Substitutions in a nanobody against a winged helix-turn-helix regulator

The target is a winged helix-turn-helix transcriptional regulator from unclassified Theionarchaea, or possibly one domain of it.

Target sequence: MKNLFLNEKKALVMMNLLSGADYIRHIAESSNTMYPHALQTLKLLEKKGYVNSAKEGRIRMYQLTEEGEKVASLIQELWELTQNQEVK

Starting nanobody, numbered sequentially along the chain: QVQLVESGGGLVQAGGSLRLSCAASESISSFRIVGWFRQAPGPEREFVATIYSGSGNTYYRNSVKGRFTISRDNAKNTVYLQMNNMKPEDTAVYYCAAWRNPSRTSTSAVLYWGQGTQVTVSS

All structures and outcomes described here are computed predictions, not laboratory measurements.

The first mutant is W99H+V110K, in the nanobody's CDR3. Trp99 lies against target Gly20 and Ala21 and hydrogen bonds to the latter's backbone, while the Val110 backbone bonds to target Glu56. The modelled interaction gets much weaker, and no reliable binding pose emerges. Histidine may cover the small target residues less well than tryptophan, but the new lysine could also be responsible.

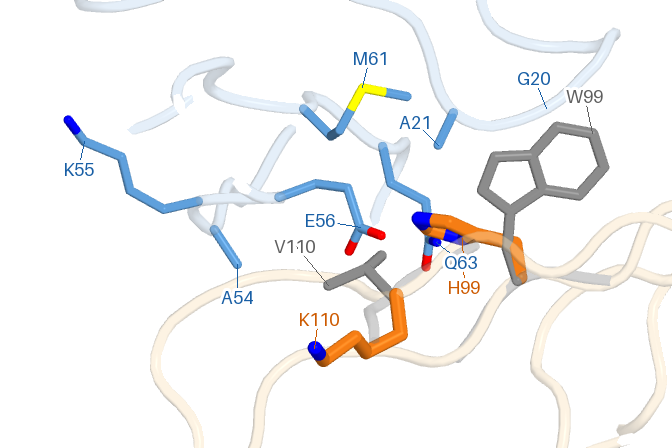
W99H+V110K overlaid on the starting pose, with old side chains gray, new ones orange and target residues, including Gly20, Ala21 and Glu56, blue. Here and below, any dashes link polar atoms that lie close in one sampled model; the discussion ignores those that don't recur across predictions.

The starting design remains the current lead and next receives S53T+W99R. This replaces the same tryptophan along with binder Ser53, which has no lasting target contact. Again the predicted interaction is far weaker, with no settled pose. Both mutants lose Trp99, suggesting that its broad, flat ring matters.

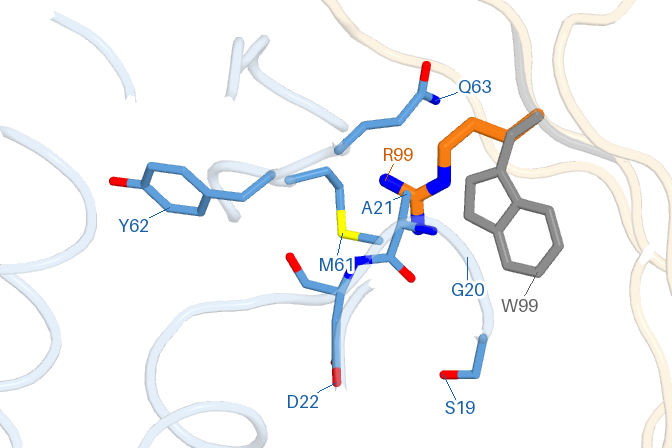
W99R overlaid on the starting pose near target Gly20 and Ala21.

P102L replaces a CDR3 proline that rests against the target's strand residues Asn52, Ser53, Ala54 and Gln63. The modelled interaction weakens sharply, and the nanobody cannot be placed with confidence. Proline restricts the backbone, so its removal may loosen this version of the loop.

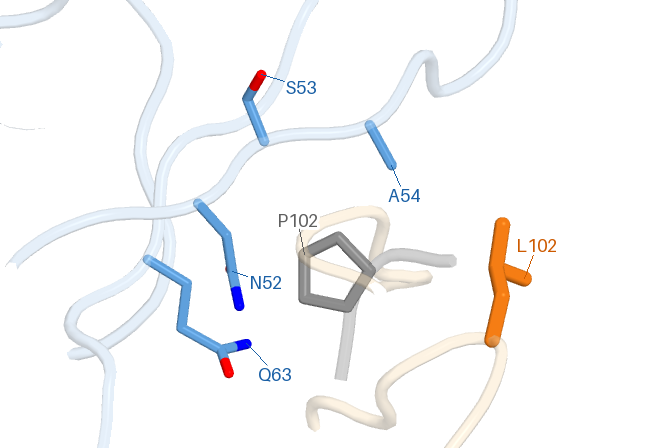
P102L overlaid on the starting pose beside target Asn52, Ser53, Ala54 and Gln63.

In P102L+S103D+V110F, the same substitution is joined by changes at Ser103, which grazes target Ala54, and Val110, with its backbone bond to target Glu56. The modelled interaction gets stronger, making this the current lead. Leu102 keeps the proline's contacts, reaches target Tyr62 and bonds through its backbone to target Gln63. Phe110 lies against target Ala21, Glu56 and Met61, while Asp103 stays peripheral. Leucine evidently needs one or both partners, and the new contacts make phenylalanine the likelier helper.

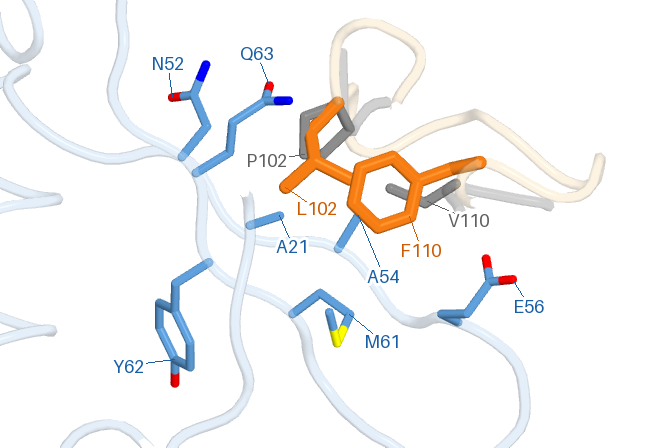
P102L+V110F among target Ala21, Glu56, Met61, Tyr62 and Gln63.

S55Q+Y59G+L102I alters the new leucine and two CDR2 residues. Ser55 and Tyr59 both hydrogen bond to target Glu69, and Tyr59 also leans on target Leu18 and Ser73. Predicted binding becomes far weaker, without a dependable pose. Glycine offers neither a ring nor a hydroxyl to the target's helices, a plausible cause, although the three effects cannot be separated.

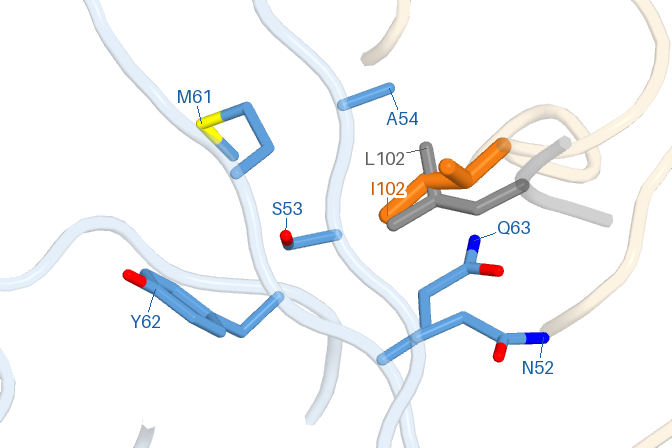
L102I beside target Asn52, Ala54, Tyr62 and Gln63.

N101G+A109G replaces two CDR3 residues that only brush the target, Asn101 at Gln63 and Ala109 at Glu56. The result is a much weaker modelled interaction with no clear pose. So little contact is at stake that a change in loop shape or flexibility seems the likelier reason.

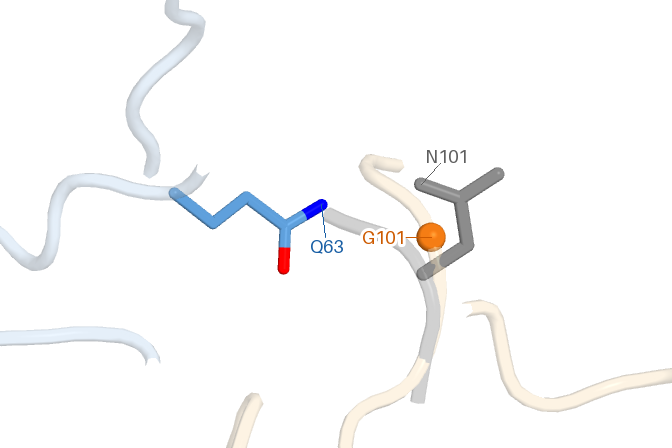
N101G beside target Gln63.

T105I changes a CDR3 threonine that makes no consistent contact with the target. The predicted interaction weakens greatly, and the binder's placement becomes uncertain. The interface contacts do not explain this.

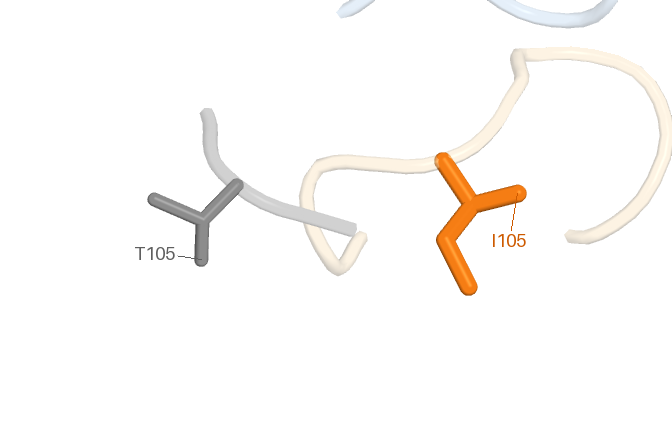
T105I overlaid on the lead's pose, with no target residue close enough to draw.

N101G is now tested alone, removing the side chain that skims target Gln63. The modelled interaction is again far weaker and lacks a reliable pose. In this background, the substitution is damaging even without A109G.

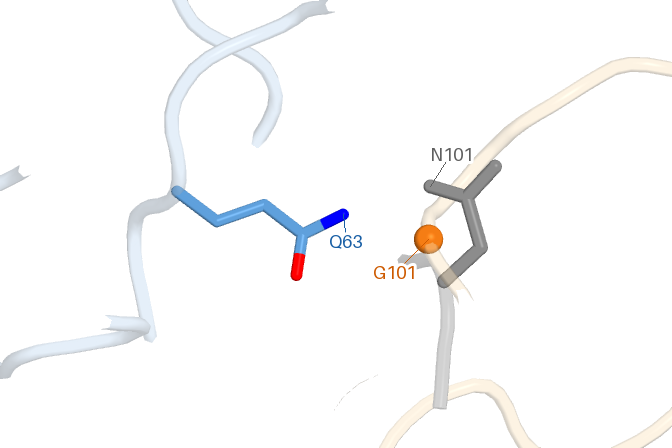
N101G with target Gln63.

S53T+N101G pairs that glycine with a change at binder Ser53, which has no steady partner on the target. This time the modelled interaction strengthens, and both substitutions enter the current lead. Thr53 still makes no lasting contact, and Gly101 only grazes target Gln63. Comparison with the previous mutant shows that S53T makes the difference when Gly101 is present, but the contacts do not reveal why.

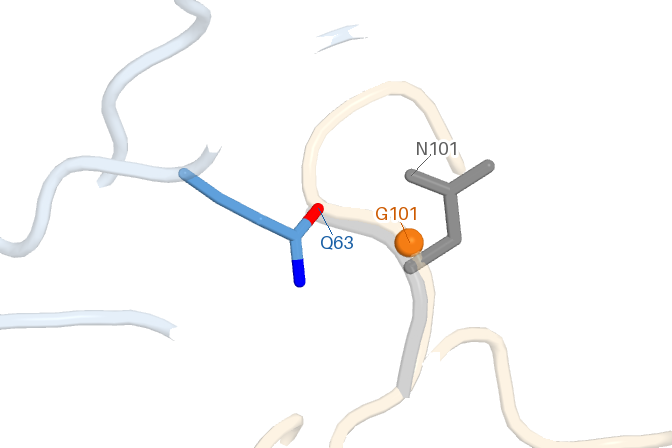
N101G next to target Gln63.

The next mutant is T50M+L102Y+D103E. Thr50, in CDR2, hydrogen bonds to the backbone of target Leu18 and touches target Ser19. Leu102 spans the target's strands, and Asp103 brushes target Asn52. Predicted binding gets much weaker, and no pose is trustworthy. Methionine lacks threonine's hydroxyl and needs more room, which may matter, though no substitution is isolated here.

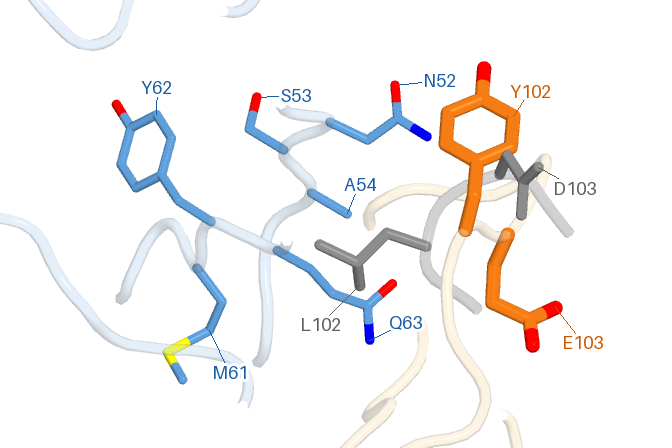
L102Y+D103E overlaid on the lead's pose near target Asn52, Tyr62 and Gln63.

T50V+Y59V+F110G replaces Thr50 and Tyr59, which bond to target Leu18 and Glu69 respectively, and Phe110, which now rests on target Glu56. A large weakening of the modelled interaction follows, leaving the pose unresolved. Valine resembles threonine in shape, but its side chain cannot hydrogen bond. Losing the hydroxyls and the aromatic rings together probably removes too much.

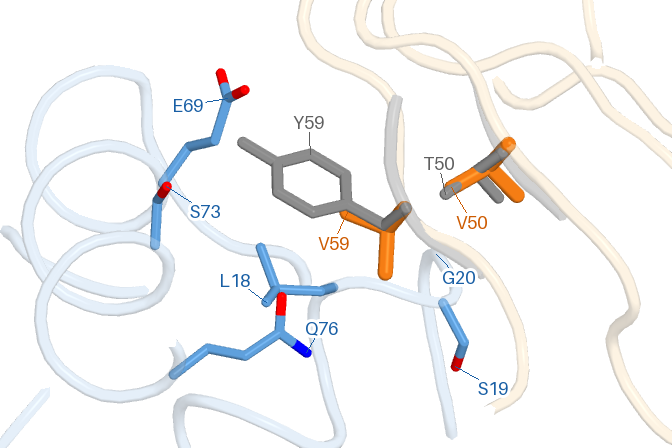
T50V+Y59V overlaid on the lead's pose near target Leu18, Ser19 and Glu69.

Y52F+A109F puts phenylalanine at two sites. Binder Tyr52 hydrogen bonds to the backbone of target Leu17 and Leu18 and lies against Leu18 and Glu69, while binder Ala109 hardly reaches target Glu56. The modelled interaction gets far weaker. Phe52 keeps the ring contacts but loses the hydrogen bonds. Phe109 meets target Ala21, Ala54, Met61 and Gln63, while Leu102 loses its contact with target Tyr62 and its bond to Gln63. The missing hydroxyl, crowding by Phe109, or both may outweigh the added surface.

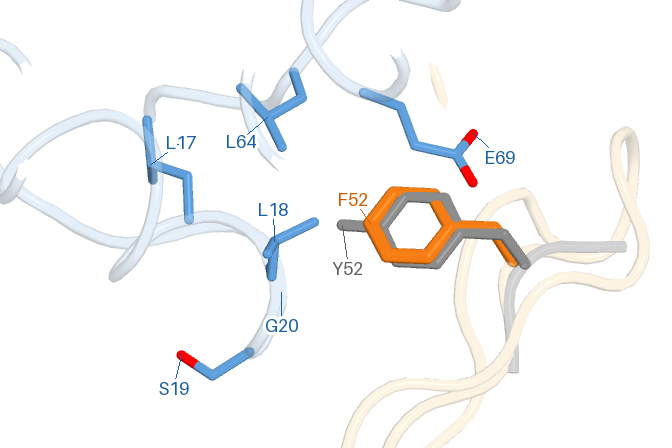
Y52F beside target Leu17, Leu18 and Glu69.

Y52K+G101Y exchanges the same tyrosine and enlarges Gly101, which sits just within reach of target Gln63. The predicted interaction is much weaker, with no convincing pose. A flexible lysine is probably a poor substitute for a hydroxyl held on a rigid ring, and Tyr101 may also disturb CDR3.

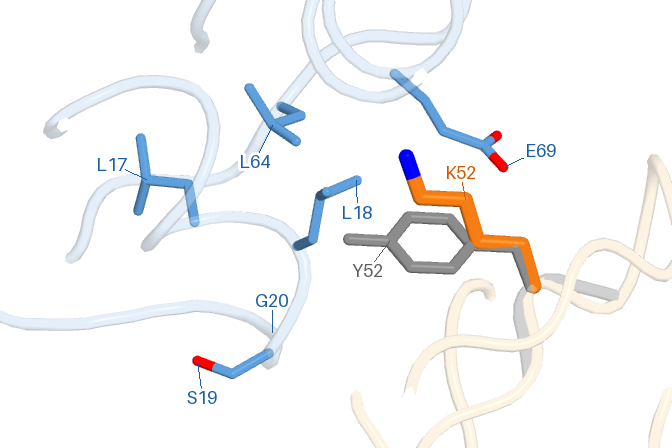
Y52K overlaid on the lead's pose near target Leu17, Leu18 and Glu69.

I33T+F110M changes Ile33 in CDR1, which contacts target Gly20 and Gln63, and Phe110, which contacts target Glu56. The modelled interaction gets weaker. Thr33 only skims its partners, whereas Met110 stays against target Glu56 and adds a backbone bond to it. Binder Arg32 gains a salt bridge to target Glu69, and Trp99 regains its bond to target Ala21. These polar gains apparently fail to repay the loss of nonpolar bulk.

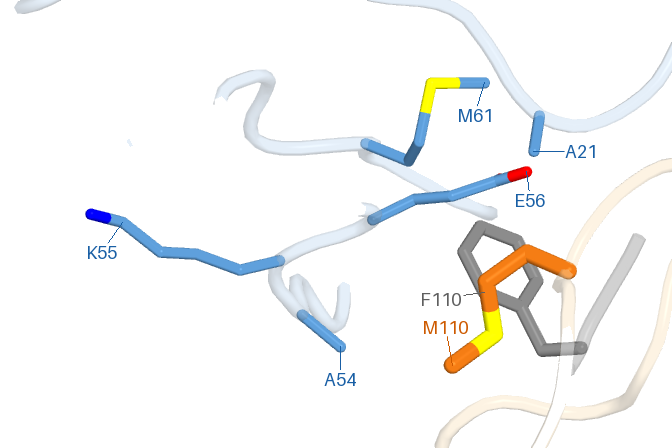
F110M near target Ala54, Glu56 and Met61.

R32N+I33N+Y52W revisits Ile33 and Tyr52 and also replaces Arg32, which hydrogen bonds to the backbone of target Leu64 and Thr65. Predicted binding weakens. Both asparagines merely graze target Gln63, and the pose shifts, with Trp52 against target Gln63, Leu64 and Glu69. Binder Thr50 loses its hold on target Leu18 and Ser19, and Arg100 its backbone bond to target Gln63. Shorter CDR1 side chains and a larger CDR2 ring may together pull the interface out of register.

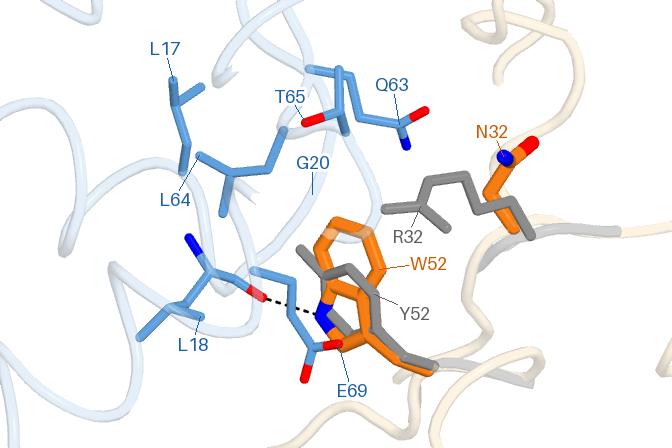
R32N+Y52W among target Leu18, Gln63, Leu64, Thr65 and Glu69.

W99R+D103G removes the tryptophan covering target Gly20 and Ala21 and the aspartate that lightly touches target Asn52. The modelled interaction becomes far weaker, and no definite pose is found. Every mutant lacking Trp99 has fared this way, which supports a role for its ring, although each carries a second substitution.

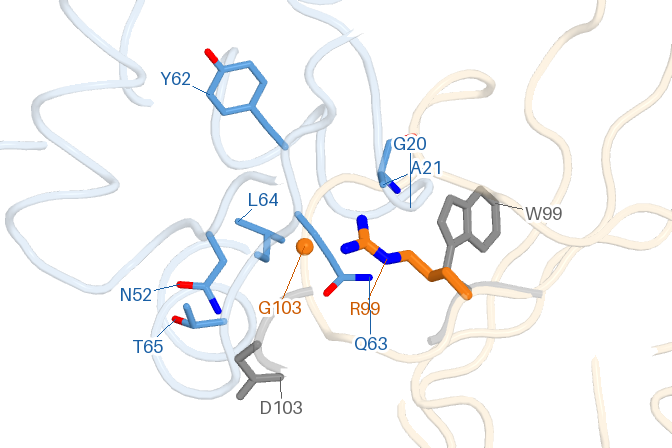
W99R+D103G overlaid on the lead's pose near target Gly20, Ala21 and Asn52.

L102Y alone replaces the leucine lying across target Asn52 to Ala54 and Met61 to Gln63. The modelled interaction gets stronger, and this mutant becomes the current lead. Tyr102 retains those contacts and the backbone bond to target Gln63, reaches target Ala21 and hydrogen bonds to target Glu56. Its ring seems to cover the strands while carrying a hydroxyl to the carboxylate. The earlier loss with T50M+L102Y+D103E therefore points to one or both of the other substitutions.

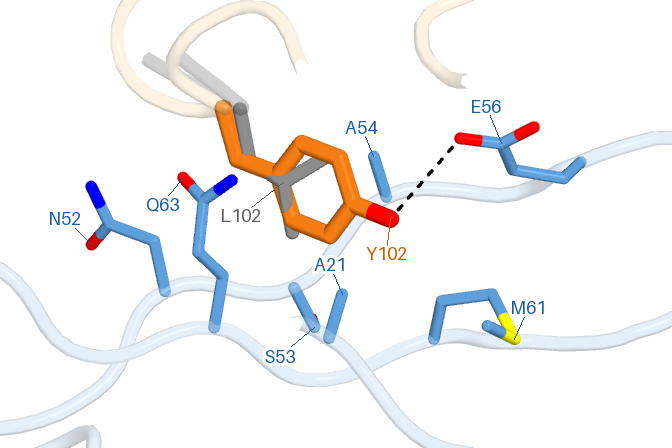
L102Y among target Ala21, Ala54, Glu56, Met61 and Gln63.

G101T+D103E changes the residues flanking the new tyrosine, which make only glancing contact with target Gln63 and Asn52. The predicted interaction comes out weaker. Thr101 and Glu103 remain marginal, though the backbones of binder Phe110 and Leu111 gain bonds to target Glu56. Binder Glu44 also comes close to target Glu29, and repulsion between them may contribute to the loss.

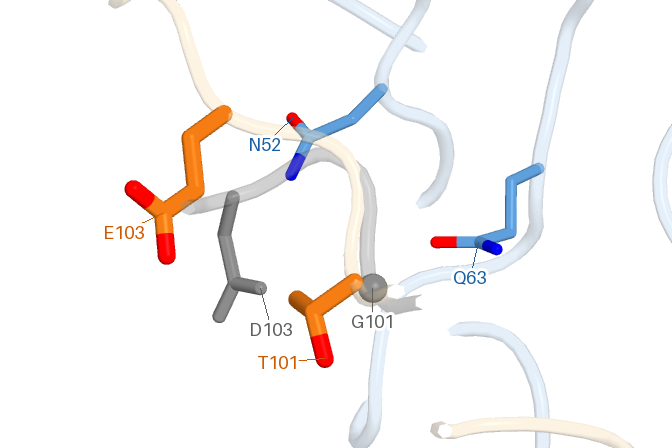
G101T+D103E beside target Asn52 and Gln63.

I33V+Y102V+D103G shortens Ile33, which touches target Gln63, Tyr102, which covers the strands, and Asp103, at the edge of target Asn52. The modelled interaction weakens greatly, with no secure pose. Valine has neither tyrosine's reach nor its hydroxyl, so position 102 is the main suspect, though it is not changed alone.

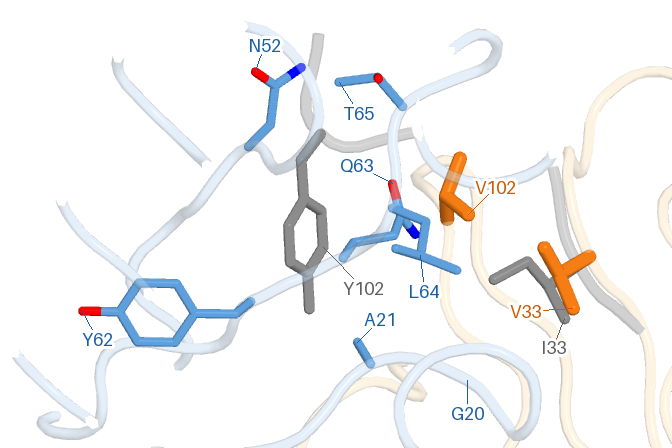
I33V+Y102V overlaid on the lead's pose near target Ala21, Asn52, Tyr62 and Gln63.

The best design overall carries S53T+N101G+P102Y+S103D+V110F. Its interface is confidently modelled, and its predicted interaction is far stronger than that of the starting nanobody.

Final sequence: QVQLVESGGGLVQAGGSLRLSCAASESISSFRIVGWFRQAPGPEREFVATIYTGSGNTYYRNSVKGRFTISRDNAKNTVYLQMNNMKPEDTAVYYCAAWRGYDRTSTSAFLYWGQGTQVTVSS

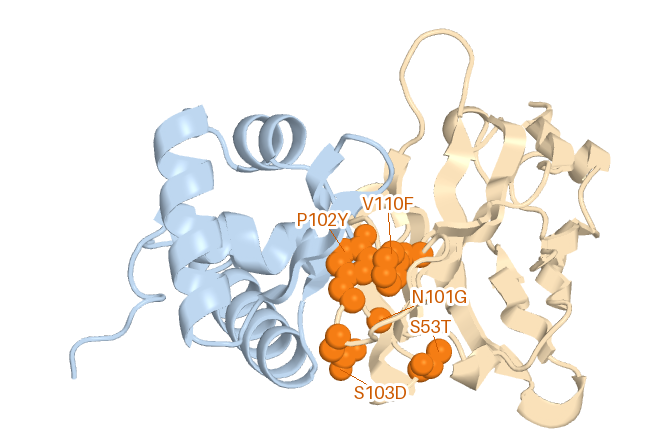
The whole final complex, with the target pale blue, the binder pale orange and side chains that differ from the start as orange spheres.

Against this target, the predictions favor aromatic side chains in CDR3. The clearest case is Tyr102, which covers the target's strands and bonds to its Glu56. Trp99 over the target's Gly20 and Ala21 and Phe110 beside its Glu56 also appear useful, although that evidence comes from combined substitutions.

On the target's helices, the favored binder offers hydrogen bonding groups: Thr50 and Tyr52 for the backbone around target Leu18, and Ser55, Asn57 and Tyr59 for target Glu69. In CDR1 it keeps a long, polar Arg32 and a nonpolar Ile33 by target Gln63, while framework Lys65 pairs with target Glu80.

The predictions disfavor mutants that strip these hydroxyls and rings, shorten the CDR1 side chains or bring like charges together. They also favor keeping Thr105 and using Gly101 only alongside Thr53, even though these residues make little or no contact with the target.